Designing a minibinder for a bacterial 2Fe-2S ferredoxin-type domain-containing protein

Target sequence: MAKIYVTDASGTDQVVDASNGDSLMNALLEAGVDGMLADCGGGCACATCHCYIEGDGMSLVGEVNAIENVMLDSAASERRENSRLSCQIDISDALDGLTVTVAENG

Starting binder: GEYELVREIERVFRRVERKARKIGFKVRAELLPSPQKYKRYGPFEGVKDLEAIKDLMKDVKRLLKLLRRLARMRGFKRIRVEFEPLSERERHQ

Predicted starting complex, target first:
Amino acid sequence: MAKIYVTDASGTDQVVDASNGDSLMNALLEAGVDGMLADCGGGCACATCHCYIEGDGMSLVGEVNAIENVMLDSAASERRENSRLSCQIDISDALDGLTVTVAENG
Amino acid sequence: GEYELVREIERVFRRVERKARKIGFKVRAELLPSPQKYKRYGPFEGVKDLEAIKDLMKDVKRLLKLLRRLARMRGFKRIRVEFEPLSERERHQ
């Protein structure tokens, strides 16, 4: 279980209680977070689950693999050093307190 | 109008189908009334030709934009575009 601090696409802040084993994308979708389009259903084939990992959270979410790297270049919004696809981040206790901003995805 | 949008979607979808087939995948697109929970899935895992994926994604990006416009016109909240590996039979067609 992890508490995720989210700023959604409309600028609204909320706290999402995320279950271990879920992807970050699914946790945000279940919470109704605005802007998480997920057009490919988390398949890492669309880049519409783009988000920014705030603070030092990038050290906690694992590295971008070659496929995700290609997909991030296709995102609708600017790719930054802290860009990730939320479908590729698995929730674990280690992510408790993670702060995330949903990118412009559509 | 909507007729022209649907025609453009069909053209782009066929390009996506051709490019996906080249890397071993079929594609499916639909409009959905609401979001659904998904299991994590990475269809292109193991694909070595990253340039082919980049080329495919150019048309996928276009397709997603067109499908979202259609979804808005028809009152659907979500779209879904999924890739699945071709079966052995499908690979030989």
């Amino acid at each position: 279980m992890a508490k995720i601090y989210v700023t959604d696409a409309s600028g609204t802040d909320q706290v999402v209680d995320a279950s271990n084993g879920d992807s970050l994308m699914n946790a945000l979708l279940e919470a109704g977070v605005d802007g998480m389009l997920a057009d490919c259903g988390g398949g890492c084939a669309c880049a519409t689950c783009h988000c920014y990992i705030e603070g030092d959270g990038m050290s906690l979410v694992g590295e971008v693999n070659a496929i995700e790297n290609v997909m991030l270049d296709s995102a609708a919004s600017e790719r930054r050093e802290n860009s990730r696809l939320s479908c590729q981040i698995d929730i674990s206790d280690a992510l408790d307190g993670l702060t995330v901003t949903v990118a412009e995805n559509g | 109008g909507e007729y022209e949008l649907v025609r453009e979607i069909e053209r782009v979808f066929r390009r996506v189908e051709r490019k996906a087939r080249k890397i071993g995948f079929k594609v499916r697109a639909e409009l959905l009334p609401s979001p659904q929970k998904y299991k994590r899935y990475g269809p292109f895992e193991g694909v070595k030709d990253l340039e082919a994926i980049k080329d495919l994604m150019k048309d996928v990006k276009r397709l997603l934009k067109l499908l979202r416009r259609l979804a808005r016109m028809r009152g659907f909240k979500r779209i879904r575009v999924e890739f699945e590996p071709l079966s052995e039979r499908e690979r030989h067609q």

All structures and binding effects here are computed, and none has been tested by experiment.

Problem: Does L50Y disrupt the binder's predicted association with the target?

Solution: No, association is essentially unaffected. On the binder's second helix, L50 rests against target A66 and V70, while Y50 meets I67 and V70. Either side chain seems to suit this nonpolar patch. The starting design remains the incumbent.

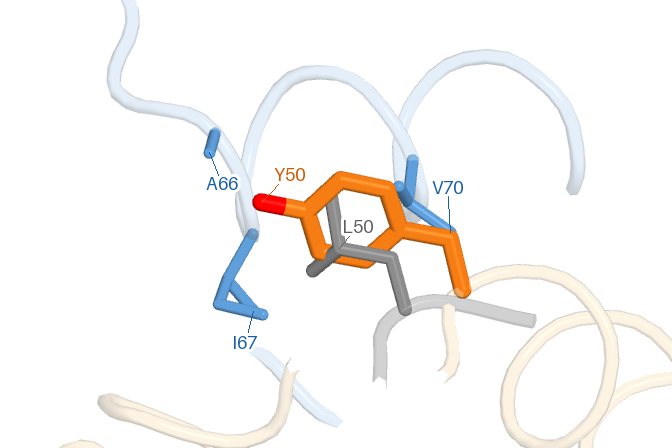
L50Y beside target A66, I67 and V70, with the old side chain gray, the new one orange and target residues blue. Throughout, dashed lines are the polar contacts of just the one model drawn; only those that persist from model to model count as bonds in the text.

Problem: What does G42E do to binding?

Solution: It strengthens predicted binding. The binder's loop glycine only grazes target G43, whereas glutamate reaches target Q88 and accepts a hydrogen bond, the likely source of the gain. This candidate becomes the incumbent.

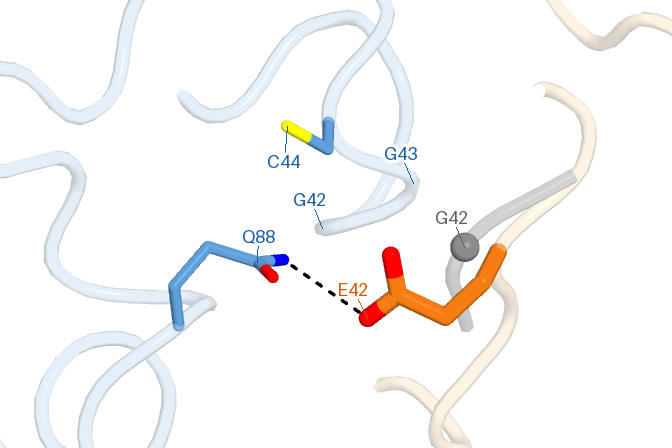
G42E with target G42, G43, C44 and Q88.

Problem: Would R40L+E42A+L64I+R78L be a gain or a loss for binding?

Solution: A large predicted loss, and the binder shifts position. Binder residue 40 trades a salt bridge with target D90 for packing against C87. Also gone are E42's hydrogen bond to target Q88, L64's contact with D39, and R78's hydrogen bonds to the M36 and L37 backbone. Stripping polar partners probably hurts, but no single change can be blamed. The incumbent stays.

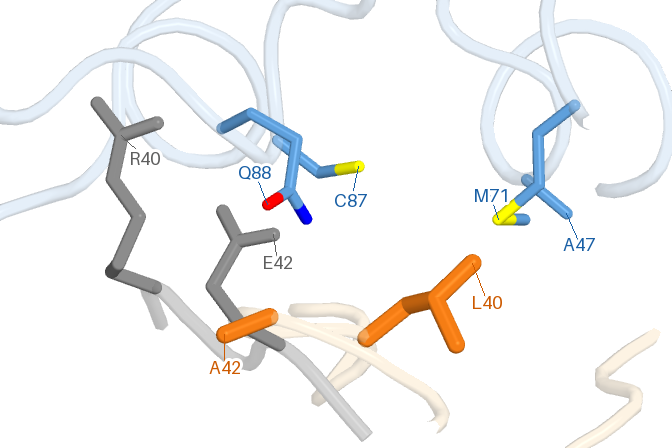
R40L and E42A, with old and new binders superposed, near target A47, M71, C87 and Q88.

Problem: Should the I79S candidate be considered a downgrade from the incumbent?

Solution: Yes, a predicted downgrade. I79, on the binder's second strand, lies against target D39, which the small, polar serine hardly reaches. Binder L50 also loses target V70. Isoleucine's bulk may steady the strand, and it is retained.

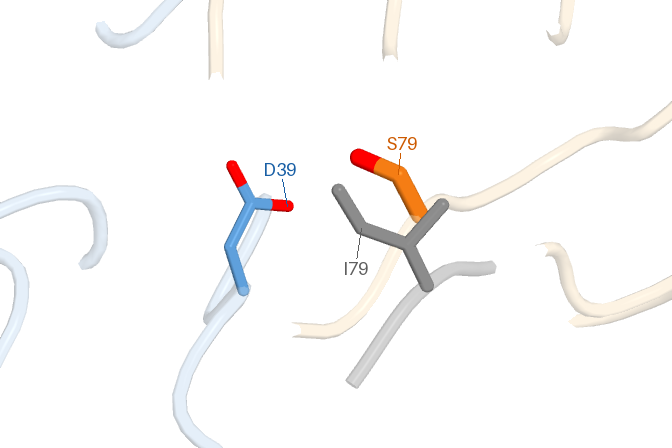
I79S beside target D39.

Problem: True or false: K37L makes the binder a weaker binder of the target.

Solution: False; predicted binding barely shifts. The binder's loop lysine forms a salt bridge with target D22 and leans on N26. Leucine gives up the bridge but lies against N26 and E30, perhaps compensating. The change is not kept.

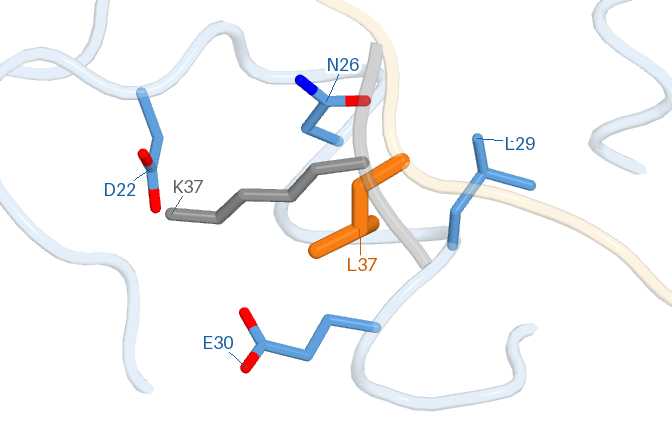
K37L among target D22, N26, L29 and E30.

Problem: Does E84R disrupt association with the target?

Solution: No, modelled association is about the same. Neither side chain at this binder strand position makes lasting contact with the target, which probably explains why reversing the charge matters so little. The incumbent stands.

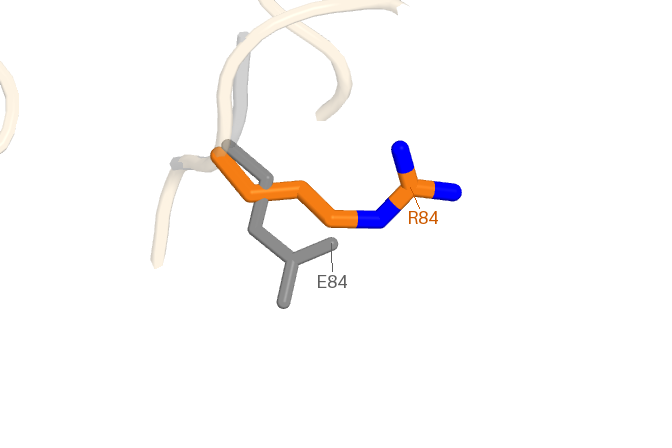
E84R, with no target residue near enough to draw.

Problem: What does P35V do to binding?

Solution: It is predicted to strengthen binding. The binder's loop proline has no stable target contact, and valine just brushes target L29. So faint a contact hardly explains the gain; replacing proline may also let the loop settle differently. P35V is carried forward.

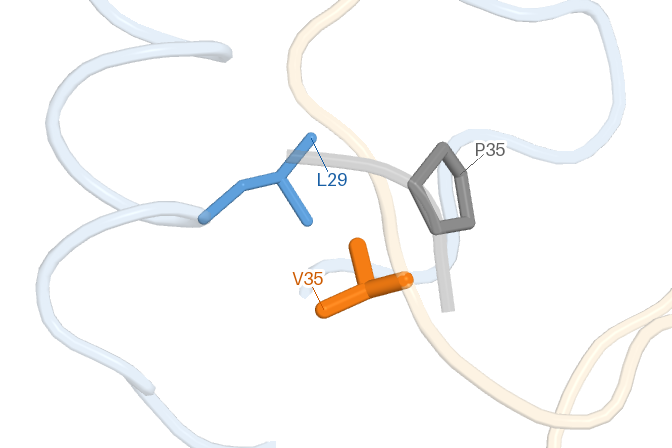
P35V near target L29.

Problem: Would R80L be a gain or a loss for binding?

Solution: A predicted gain. On the binder's second strand, arginine lies against target C40 and G41, and leucine against C40 alone. Binder M57 and L64 also lose target S74 and C46, respectively. The contacts do not explain the improvement, though an uncharged side chain may suit this cysteine-bearing loop. R80L joins the incumbent.

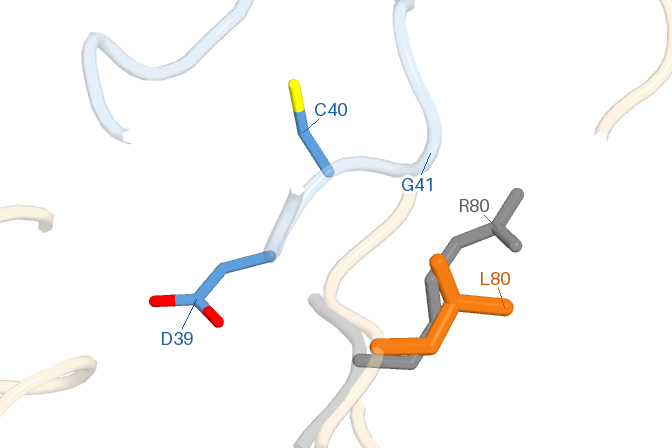
R80L with target D39, C40 and G41.

Problem: Is the K37R candidate a downgrade from the incumbent?

Solution: No, essentially a lateral move in predicted binding. Arginine keeps lysine's salt bridge to target D22 and adds one to E30, but loses the packing against N26. Extra charge pairing brings no evident benefit, and binder K37 stays.

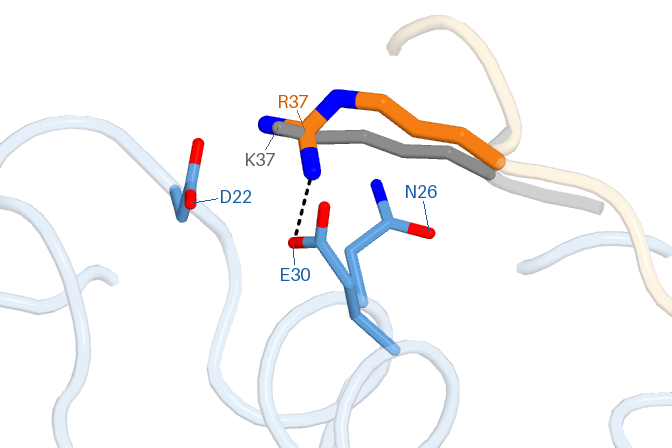
K37R with target D22, N26 and E30.

Problem: True or false: K37A+E42G+R72K+L80R weakens binding.

Solution: True, predicted binding becomes far weaker. Binder A37 loses target D22 and N26, G42 cannot bond to Q88, and R80 again lies against C40 and G41. Helix position 72 has no steady target contact either way. Binder Y38 also loses its backbone hydrogen bond to target N26. Undoing two earlier gains plausibly contributes, though the effects cannot be separated. The candidate is dropped.

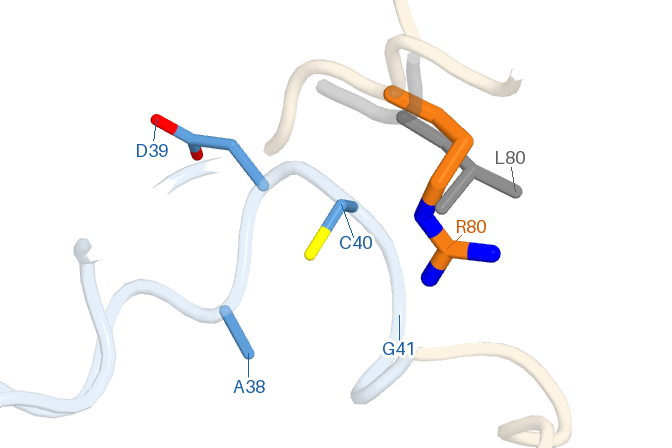
L80R beside target A38, D39, C40 and G41.

Problem: Does F44I+K61Q+I79R+V81R disrupt association with the target?

Solution: Yes, predicted association is severely disrupted, and no reliable bound arrangement emerges. In the incumbent, loop residue F44 covers target A45, I67 and M71, while helix residue K61 skims S74. I79 rests on target D39, and V81 pairs with that residue's backbone. Losing the aromatic ring or crowding the strand with arginines could be responsible, but the new contacts are unknown. The incumbent stays.

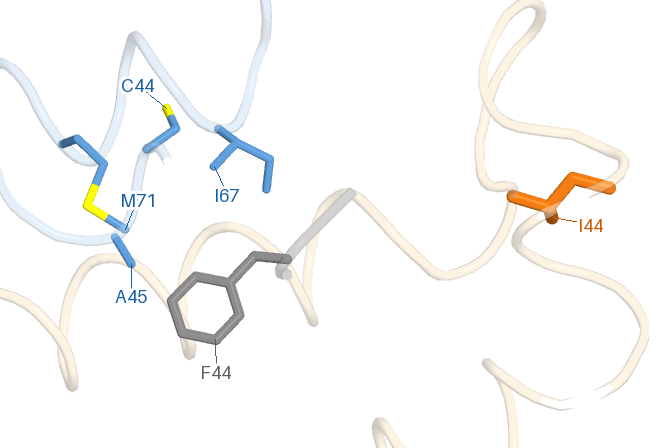
F44I, overlaid on the incumbent's pose, with target C44, A45, I67 and M71.

Problem: What does L50Y do to binding in the present incumbent?

Solution: Nothing notable; predicted binding holds steady. Binder L50 here touches only target V70, while tyrosine spans A66, I67 and V70. Broader coverage of this helix brings no clear advantage, so leucine remains.

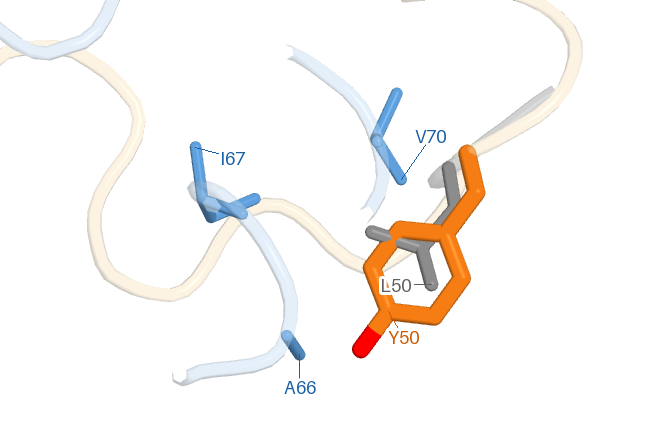
L50Y against target A66, I67 and V70.

Problem: Would L80D be a gain or a loss for binding?

Solution: A large predicted loss. Leucine's packing against target C40 gives way to glancing contact with D39, C40 and G41. Binder E42 also loses its bond to target Q88, and P43 its contact with G43. Aspartate may be repelled by D39, and leucine's advantage over both arginine and aspartate suggests a nonpolar preference. L80 stays.

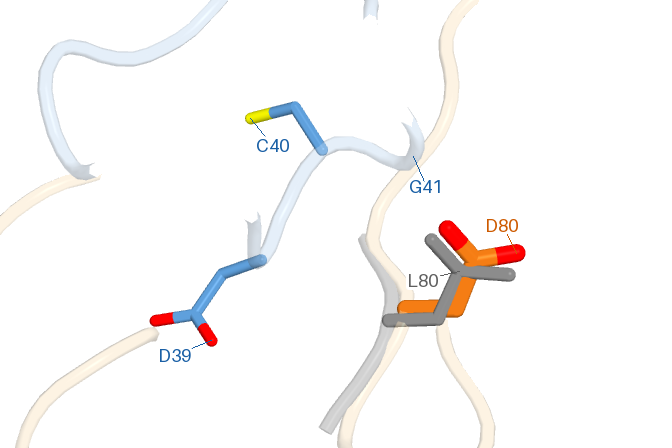
L80D with target D39, C40 and G41.

Problem: Should K37R+R74L+E82T+S87T be considered a downgrade from the incumbent?

Solution: No, a predicted upgrade. Binder R37 keeps lysine's contacts with target D22 and N26, and adds a salt bridge and packing with E30. Binder positions 74 and 87 have no steady target contact before or after, and 82 only grazes C40 either way. Since K37R alone made little difference, the gain cannot be assigned to it or any other single change. All four are carried forward.

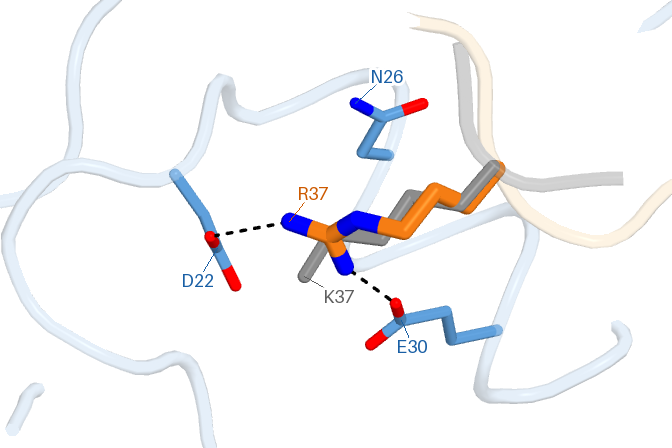
K37R near target D22, N26 and E30.

Problem: True or false: R68M weakens binding.

Solution: True, it is predicted to become much weaker. From the binder's second helix, R68 lies against target L37 and forms a salt bridge with D39. Methionine scarcely reaches D39, and binder Q36 and R40 lose hydrogen bonds to the backbone of target E30 and G21, respectively. The positive charge appears important, and R68 is retained.

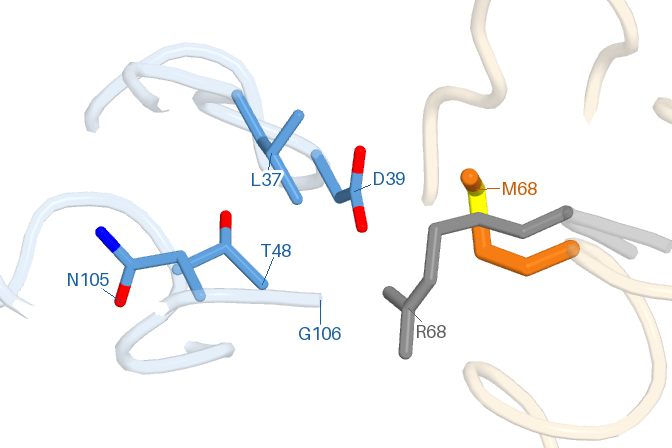
R68M with target L37, D39, T48, N105 and G106.

Problem: Does Y38T disrupt association with the target?

Solution: Yes, modelled association is badly disrupted. The binder's loop tyrosine nestles against target M25, L29 and G41. Threonine keeps the G41 contact and the backbone hydrogen bond to N26, and even bonds to G41's backbone, but loses M25 and L29. Binder Q36 and R40 again lose their bonds to target E30 and G21. A new hydrogen bond apparently cannot replace the ring's packing, so Y38 stays.

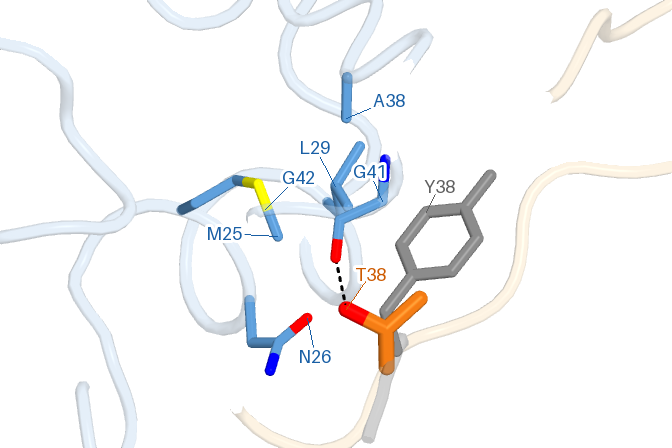
Y38T among target M25, N26, L29 and G41.

The best design carries P35V+K37R+G42E+R74L+R80L+E82T+S87T. It has a confidently modelled interface and is predicted to bind far better than the start.

Final binder: GEYELVREIERVFRRVERKARKIGFKVRAELLPSVQRYKRYEPFEGVKDLEAIKDLMKDVKRLLKLLRRLARMLGFKRILVTFEPLTERERHQ

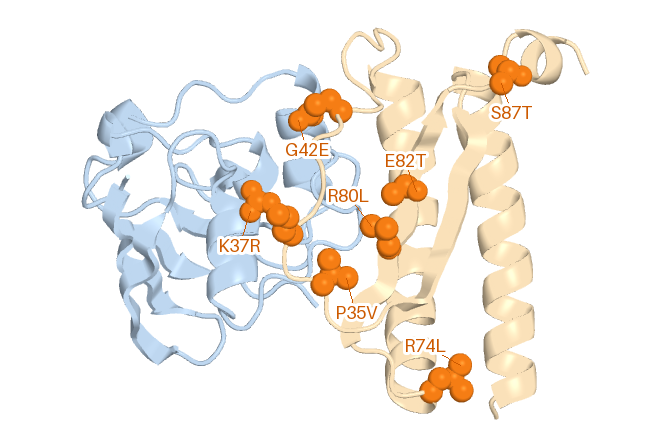
The final complex, with the target pale blue, the binder pale orange and side chains differing from the start as orange spheres.

The predictions favor a binder that surrounds the target's D39–C46 loop, with arginine at binder position 68 pairing with D39, a bulky nonpolar residue at 79, leucine at 80 against C40, and the backbone of 81 bonded to D39. In the binder's loop, they favor a large ring at 38 over target M25 and L29, glutamate at 42 for Q88, and valine over proline at 35.

Binder F44 and M57 cover nonpolar surface around target A45 and M71, R40 pairs with D90, and R78 bonds to the M36 and L37 backbone, though none is tested alone. Positions 37, 50 and 84 tolerate the single changes tried. The predictions argue against shrinking 38 or 79, removing the charge at 68, or placing a charge, especially a negative one, at 80.